Client: The target is a type II toxin-antitoxin system RelE/ParE family toxin from Bacteroidota.

Target sequence: MKVKIHPKALATIDAISDFVESKNTKGSGRRYAMRFKATILKLAIPNIDYPVCHHPTLAQFKYSCSHFNDWVIVFKVNQNKELVVYEIIHASLLG

Starting nanobody: EVQLLESGGGEVQPGGSLRLSCAASGFTLSFYTTSWYRQAPGKQREWVSTISFIGLTAYAESVKGRFTISRDNAKNTLYLQMSSLRAEDTAVYYCAASSLGLYLTAHNGGAAPDYWGQGTLVTVKP

Folding the sequences together gives this model.
Amino acid sequence: MKVKIHPKALATIDAISDFVESKNTKGSGRRYAMRFKATILKLAIPNIDYPVCHHPTLAQFKYSCSHFNDWVIVFKVNQNKELVVYEIIHASLLG
Amino acid sequence: EVQLLESGGGEVQPGGSLRLSCAASGFTLSFYTTSWYRQAPGKQREWVSTISFIGLTAYAESVKGRFTISRDNAKNTLYLQMSSLRAEDTAVYYCAASSLGLYLTAHNGGAAPDYWGQGTLVTVKP
Repeated sequence: MKVKIHPKALATIDAISDFVESKNTKGSGRRYAMRFKATILKLAIPNIDYPVCHHPTLAQFKYSCSHFNDWVIVFKVNQNKELVVYEIIHASLLG
Repeated sequence: EVQLLESGGGEVQPGGSLRLSCAASGFTLSFYTTSWYRQAPGKQREWVSTISFIGLTAYAESVKGRFTISRDNAKNTLYLQMSSLRAEDTAVYYCAASSLGLYLTAHNGGAAPDYWGQGTLVTVKP
């Protein structure tokens, strides 16, 4: 199963990684981004049904959710059986 | 040419309601993360509310529970339904559009939007 990250979500991962780098040791941002992206790649499990998110808006539009630390990964499998990550949002913003 | 045009401002009594509209032309509003900001006289422009391109919403604490952001994709228009209005809500309200996601835009000090409207004045009478 192919995995795609929407440019808006990728920009968010990059910004998070830059913040981690600025507050920690050299290379920490890169390692954080690698772990983040590795978590996303592991979501791609063939032939499973992903549950929709609990959040009412995300459920209405059939988005699925997963987590990396306190970050919510909002994704959907498209008609070409590609997993697309659309948003990366801190859990506190989902209320 | 990309344009955002706010309307619906005016004078209102405390506790009253008002709906602001922001019509977009030259681009598809639903491809963007869109926001309302406001600027009271003598103050810095502050973030009010955001709706992401996938429909998630966020609100400044000062307006949560009183304001509702929404988008009508068929009309290419962003709305802000304001209720329980207070004197401190008096400001020029601006709509804005960003190519970034919700997390990077939906707070004071967030990433600056790519496009701004001209503003519409809301006055809550004392």

Consultant: Every structure and binding change discussed here is a computed prediction rather than a measurement.

Client: The first round is p.Phe53His, in the nanobody's CDR2. How does it fare?

Consultant: It is predicted to bind better. Phe53 rests against the target's His6, Lys8, Tyr86 and Glu87. Histidine keeps the Lys8 and Glu87 packing and hydrogen bonds to the backbone of Tyr86, which a phenyl ring cannot do. That bond may outweigh losing the His6 contact and the hydrogen bond from binder Ser52 to Glu87. This variant becomes the baseline for the next comparison.

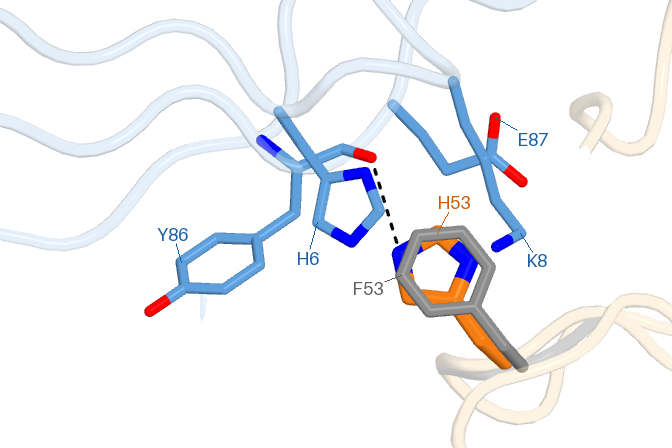
The p.Phe53His swap, with the old side chain gray, the new one orange, and target His6, Lys8, Tyr86 and Glu87 blue. Dashes in these pictures mark polar contacts in a single prediction; a bond that most other predictions lack is treated as absent in the text.

Client: What about p.Leu102Asn in CDR3?

Consultant: The predicted effect is strongly negative. Leu102 makes a backbone hydrogen bond with target Glu87, whereas the variant has no reliable bound arrangement. Asparagine offers the same backbone, so the loss of a hydrophobic side chain is the likelier cause. Leucine stays.

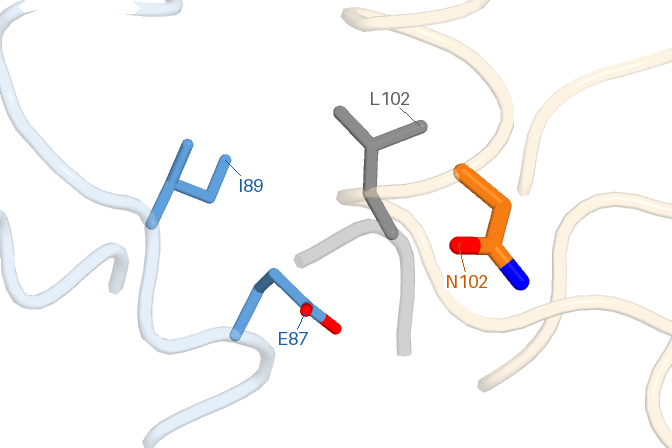
The p.Leu102Asn swap beside target Glu87 and Ile89.

Client: And p.Leu56Asp, back in CDR2?

Consultant: That is expected to reduce affinity sharply. Leu56 lies against target His55, Leu58 and Leu94, a largely nonpolar patch. Where aspartate would sit is uncertain, but stripping water from its charge beside those leucines would probably be costly. The baseline stands.

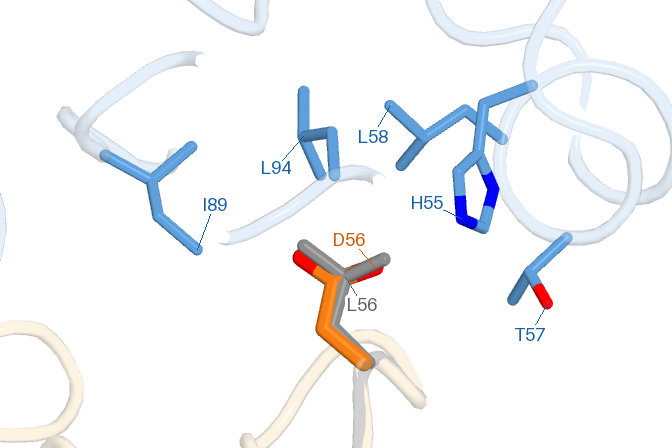
The p.Leu56Asp variant laid onto the baseline pose, with target His55, Thr57, Leu58, Ile89 and Leu94.

Client: How does p.Phe31Tyr in CDR1 do together with p.Ser98Leu in CDR3?

Consultant: The pair is predicted to be very damaging. Phe31 has a backbone hydrogen bond with target Lys8, and Ser98 only grazes that lysine. Both swaps add bulk and might crowd the loops, but the variant cannot be placed with confidence, and neither swap can be blamed alone. Both are dropped.

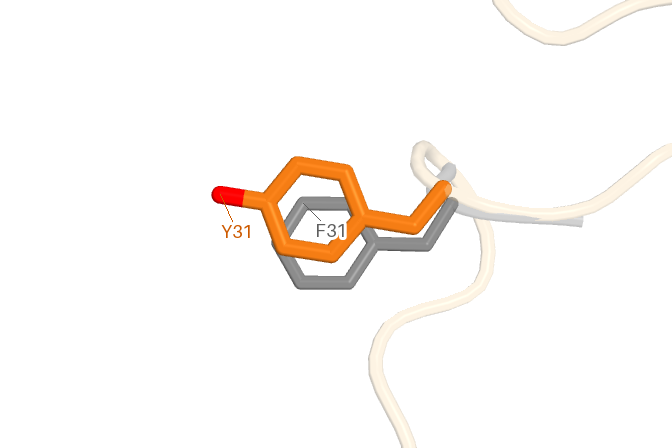
The p.Phe31Tyr swap overlaid on the baseline pose, with no target residue near enough to draw.

Client: Next come p.Phe31Asp and p.Thr34Met, both in CDR1.

Consultant: Together they are computed to be favorable. Asp31 keeps the backbone hydrogen bond with target Lys8, and position 34 has no lasting contact with the target before or after. Elsewhere, binder His53 gains packing against target Tyr86. A negative charge in the lysine's neighborhood could help, or methionine could settle the loops, but their contributions are not separated. Both enter the baseline.

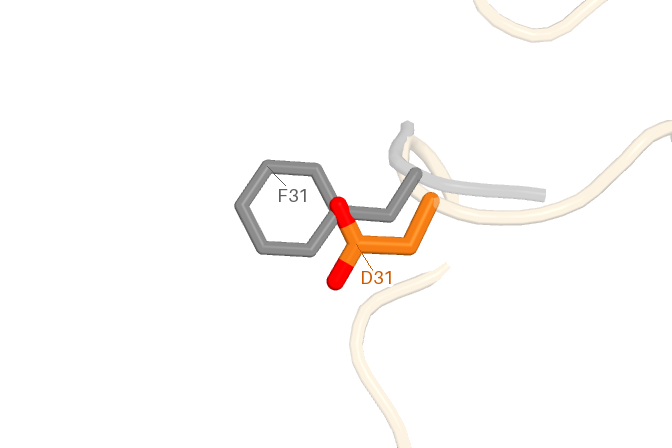
The p.Phe31Asp swap, with no target residue within drawing range.

Client: What happens with p.Leu100Asp plus p.Tyr103Phe in CDR3?

Consultant: This variant is predicted to bind far worse. Leu100 just brushes target Lys8 and Ala11, while Tyr103 nestles against target Thr12, Trp71, His90 and Leu93. No dependable complex emerges after the swaps, so the cause could be the added charge, the missing hydroxyl or both. Neither is kept.

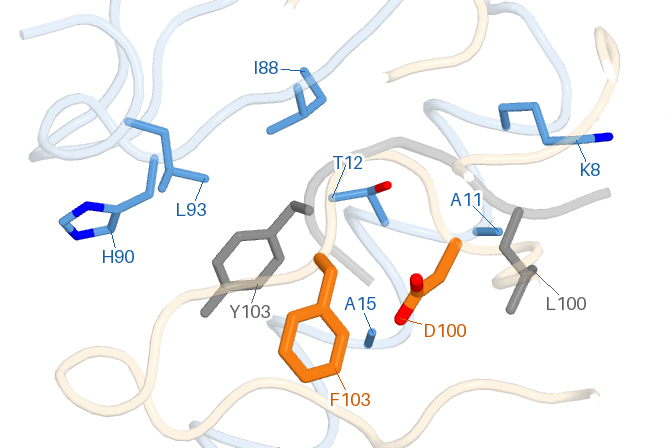
The p.Leu100Asp and p.Tyr103Phe swaps among target residues including Lys8, Ala11, Thr12, His90 and Leu93.

Client: And p.Ala58Ile in CDR2 with p.His107Arg in CDR3?

Consultant: These are expected to enhance affinity. Ala58 makes no consistent contact, but the longer isoleucine reaches target Leu93. Neither histidine nor arginine at 107 engages the target steadily. The new hydrophobic contact is a plausible explanation, although a contribution from arginine cannot be excluded. The baseline takes both.

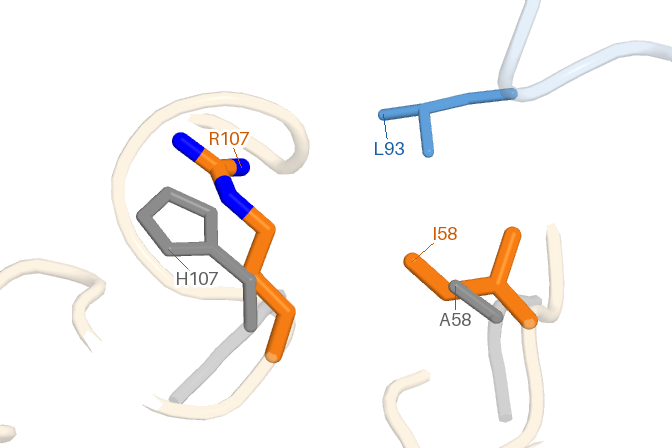
The p.Ala58Ile and p.His107Arg swaps, shown with target Leu93.

Client: What does p.Leu104Phe do in CDR3?

Consultant: It is computed to be highly unfavorable. Leu104 fits against Thr12 and Ala15, small residues on a target helix. Phenylalanine is also hydrophobic, but its broad, rigid ring may not fit the same space. That remains an inference, since the variant's placement is unresolved. Leucine is retained.

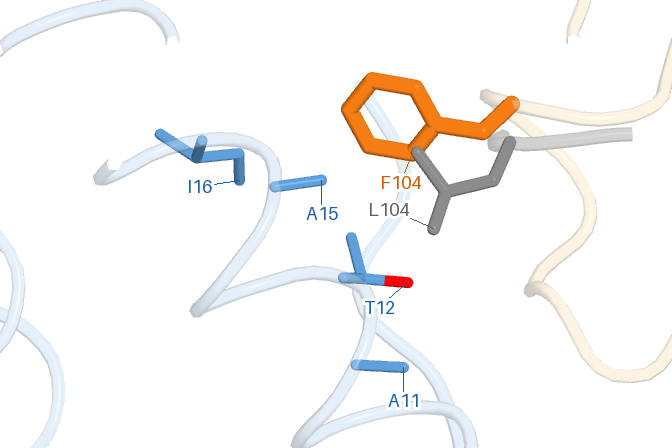
The p.Leu104Phe swap next to target Ala11, Thr12, Ala15 and Ile16.

Client: How about p.Leu104His at the same position?

Consultant: The predicted effect is again strongly negative. Histidine touches target Ala11 in place of Thr12 and Ala15. Binder Tyr103 picks up Ala15 but loses target His90 and Leu93, and binder His53 loses its packing against target Glu87. A polar ring here seems to disturb the wider interface, and the baseline is unchanged.

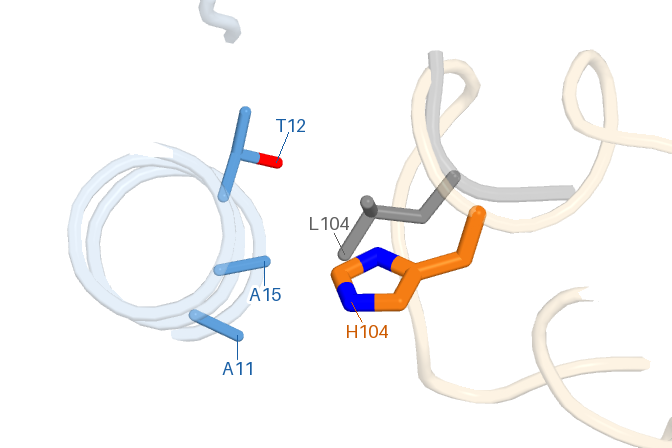
The p.Leu104His swap with target Ala11, Thr12 and Ala15.

Client: This round combines p.Ser99Phe and p.Tyr103Ile, both in CDR3.

Consultant: The combination is predicted to bind much worse. In the baseline, Ser99 makes a backbone hydrogen bond with target Lys8, and Tyr103 meets target Thr12, Trp71, His90 and Leu93. The variant's contacts cannot be read reliably. A bulky residue at 99 could distort the loop, and isoleucine may not cover the surface a flat ring does. Both are set aside.

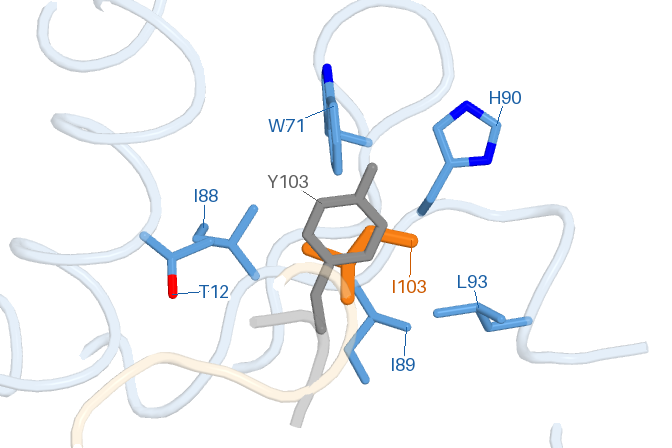
The p.Tyr103Ile swap amid target Thr12, Trp71, Ile88, Ile89, His90 and Leu93.

Client: What of p.Ile58Val in CDR2 alongside p.Leu104Gly in CDR3?

Consultant: They are expected to reduce affinity greatly. Ile58 contacts target Leu93, and Leu104 contacts target Thr12 and Ala15. Both swaps remove nonpolar surface, and glycine also loosens the backbone. Either could contribute, and there is no trustworthy bound structure to distinguish them. Ile58 and Leu104 remain.

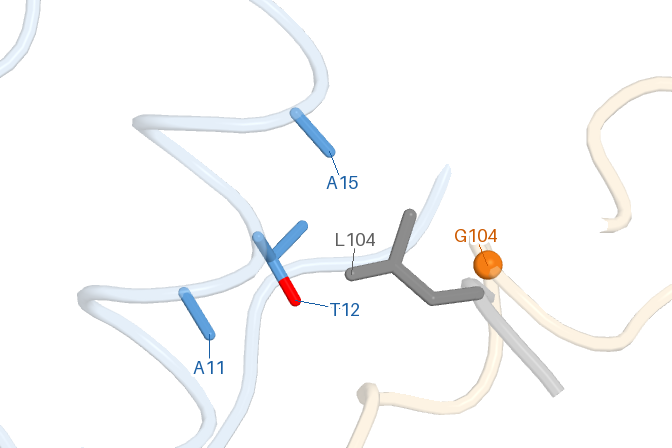
The p.Leu104Gly swap near target Ala11, Thr12 and Ala15.

Client: Then p.Asp31Trp with p.Thr33Asp, in CDR1?

Consultant: That pair is predicted to be severely damaging. Asp31 has the backbone bond with target Lys8, which Thr33 only skims, and the variant finds no convincing position on the target. Tryptophan's bulk or the relocated negative charge might be responsible, but the contacts do not settle it. The baseline holds.

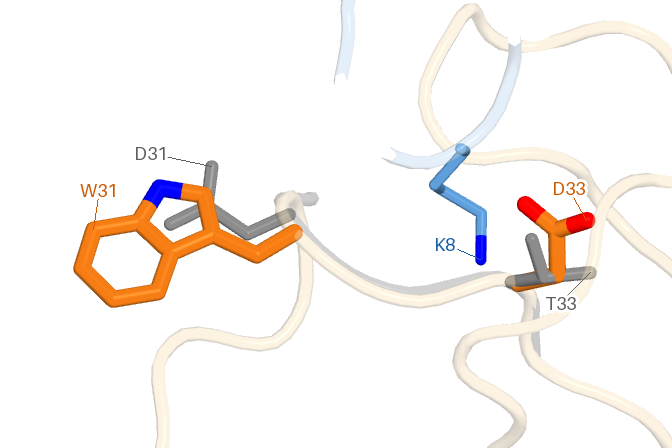
The p.Asp31Trp and p.Thr33Asp swaps, shown with target Lys8.

Client: How does p.Ala106Leu in CDR3 compare?

Consultant: It is predicted to be advantageous. Alanine has no stable contact, whereas leucine reaches target Leu93, which binder Ile58 and Tyr103 already touch. This swap comes alone, so the gain belongs to it, probably because it buries more of that hydrophobic side chain. Leu106 joins the baseline.

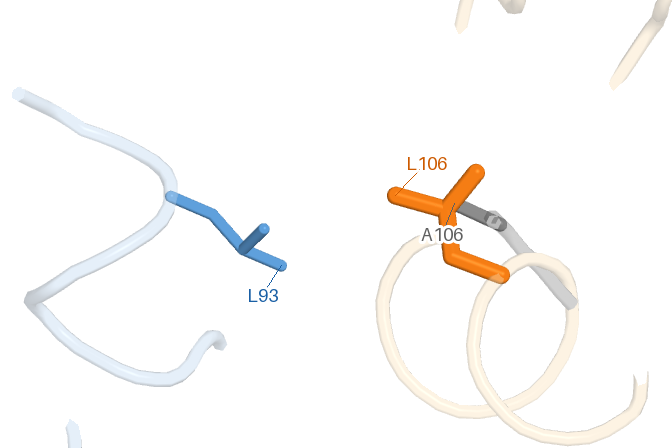
The p.Ala106Leu swap beside target Leu93.

Client: And p.Gly101Asp, in the same loop?

Consultant: The swap is computed to be very unfavorable. Gly101 makes only glancing contact with target Lys8 and Glu87. Aspartate adds a side chain where there may be little room, plus a charge that Glu87 could repel, though its actual position is unclear. Glycine stays.

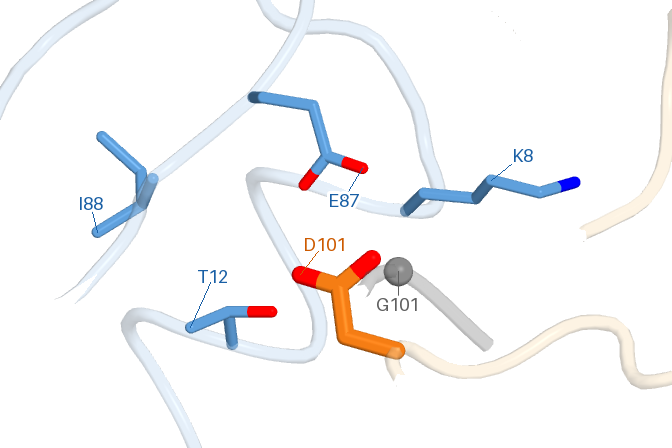
The p.Gly101Asp variant superimposed on the baseline pose, with target Lys8, Thr12, Glu87 and Ile88.

Client: What comes of p.Ile54Asn in CDR2 with p.Leu100Glu in CDR3?

Consultant: The design is predicted to bind far worse. Ile54 lies against target Tyr63, Val74, Tyr86 and Glu87. Asparagine keeps both tyrosines and gains a backbone hydrogen bond with Tyr63, but loses Val74 and Glu87. Position 100 still just grazes target Lys8. Binder Tyr103 gains target Thr12, while binder Leu56 loses target Thr57. The new bond apparently cannot offset replacing two hydrophobic residues, and neither swap is kept.

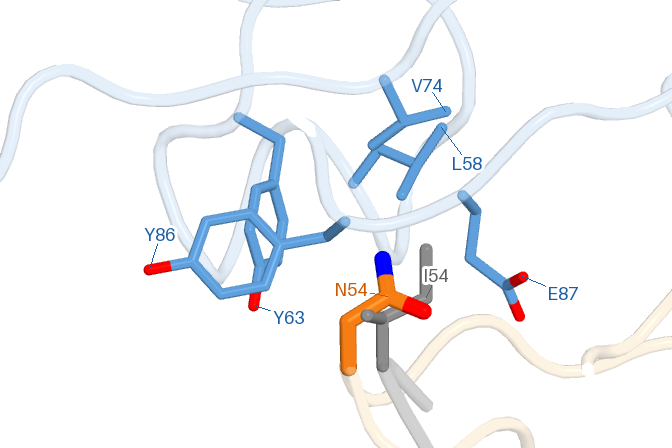
The p.Ile54Asn swap among target Leu58, Tyr63, Val74, Tyr86 and Glu87.

Client: What about p.Leu100Gly by itself?

Consultant: Its predicted effect is large and negative. Leucine and glycine alike hardly meet target Lys8, so direct contact does not explain it. Binder Leu56 trades target Thr57 and Leu58 for His55, and binder Tyr103 trades target His90 for Thr12 and Ala15. These shifts suggest that Leu100 supports the shape of CDR3 and thus how the nanobody sits. It stays.

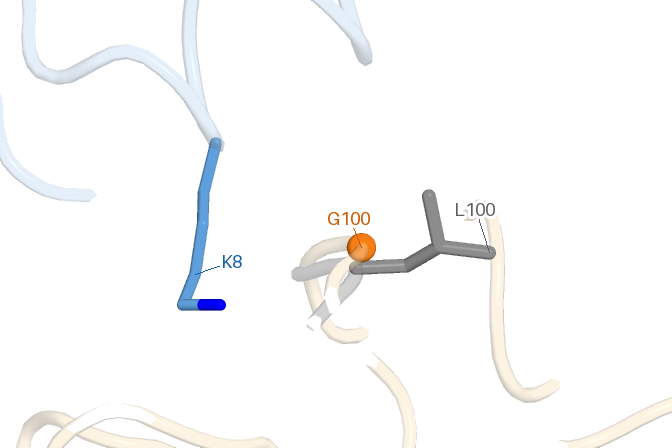
The p.Leu100Gly swap with target Lys8.

Client: And p.Thr33Val in CDR1 plus p.Tyr103Phe in CDR3?

Consultant: They are expected to reduce affinity. Valine gives up threonine's faint contact with target Lys8, while phenylalanine keeps the ring's contacts with target Trp71, His90 and Leu93. Each swap removes a hydroxyl, but the contacts do not reveal which matters. The baseline keeps Thr33 and Tyr103.

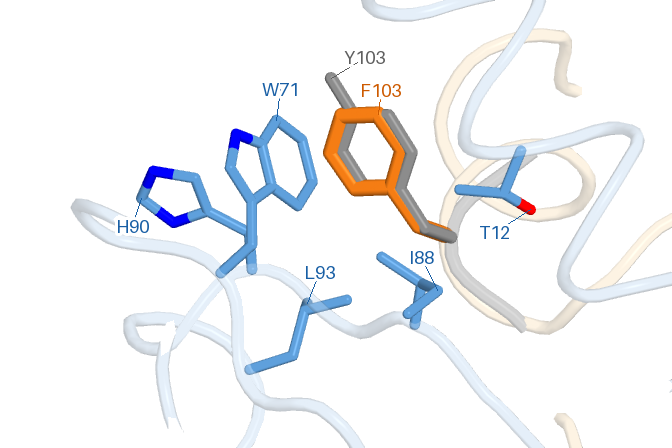
The p.Tyr103Phe swap with target Thr12, Trp71, Ile88, His90 and Leu93.

Client: How does p.Gly101Trp in CDR3 turn out?

Consultant: It is predicted to be highly damaging. Glycine's light touch on target Lys8 and Glu87 gives way to a complex too uncertain to interpret. Since both aspartate and uncharged tryptophan fare badly, limited space or a need for glycine's backbone freedom is a better explanation than charge alone. Gly101 remains.

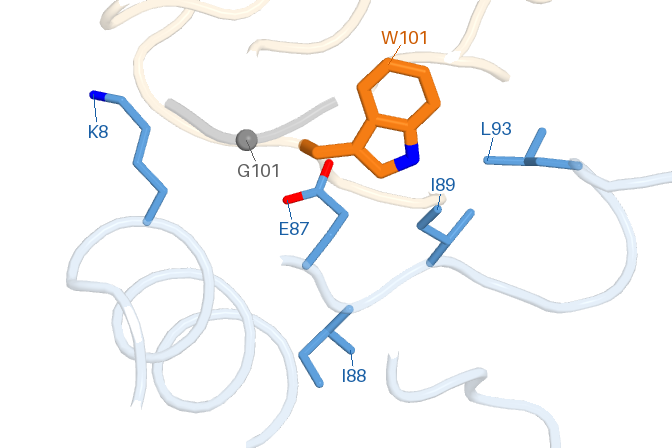
The p.Gly101Trp swap near target Lys8, Glu87, Ile88, Ile89 and Leu93.

Client: And p.Leu104Ile, also in CDR3?

Consultant: That variant is predicted to bind worse. In the current baseline, Leu104 covers target Ala11, Thr12 and Ala15, and isoleucine loses Ala11. The two side chains are equal in size but branch at different points, which suggests that shape matters against this helix. Leucine is kept.

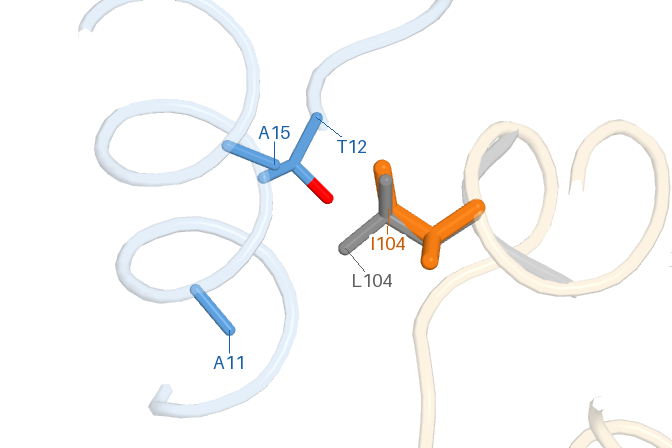
The p.Leu104Ile swap alongside target Ala11, Thr12 and Ala15.

Client: Which design ranks highest overall?

Consultant: The one carrying p.Phe31Asp, p.Thr34Met, p.Phe53His, p.Ala58Ile, p.Ala106Leu and p.His107Arg. It is predicted to bind far better than the start, with a confidently modelled interface.

Its sequence: EVQLLESGGGEVQPGGSLRLSCAASGFTLSDYTMSWYRQAPGKQREWVSTISHIGLTIYAESVKGRFTISRDNAKNTLYLQMSSLRAEDTAVYYCAASSLGLYLTLRNGGAAPDYWGQGTLVTVKP

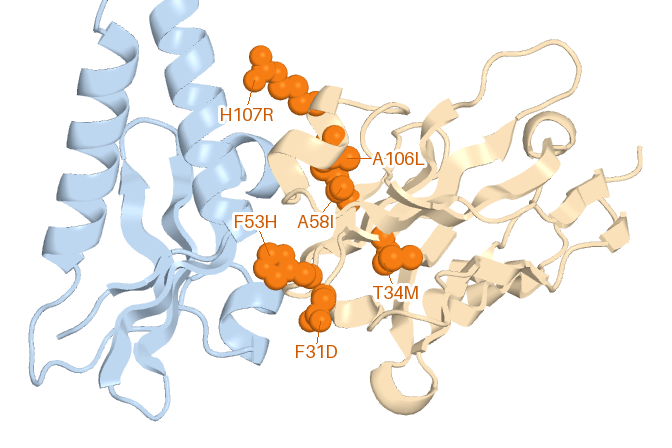
The whole final complex, with the target pale blue, the binder pale orange, and side chains that differ from the start as orange spheres.

Client: So what does this target want from a binder?

Consultant: The predictions favor well-fitted hydrophobic side chains from CDR2 and CDR3. Binder Ile58, Tyr103 and Leu106 gather around target Leu93, with the tyrosine ring also meeting target Trp71 and His90. Binder Leu56 covers target Thr57, Leu58 and Leu94, and binder Ile54 covers the patch around target Tyr63, Val74 and Tyr86. Against the target helix bearing Ala11, Thr12 and Ala15, leucine at binder position 104 is preferred over every alternative tried.

They also favor a few polar anchors: binder His53 bonded to the backbone of target Tyr86, and backbone hydrogen bonds linking binder Asp31 and Ser99 to target Lys8 and binder Leu102 to target Glu87. Binder Leu100 and Gly101 are worth preserving despite their scant contact, probably for loop shape.

On the binder, the predictions argue against aspartate at 56, asparagine at 102, rings at 104, a side chain at 101 and glycine at 100. Changes at 54 and 103 also look risky, though they appear only in paired swaps.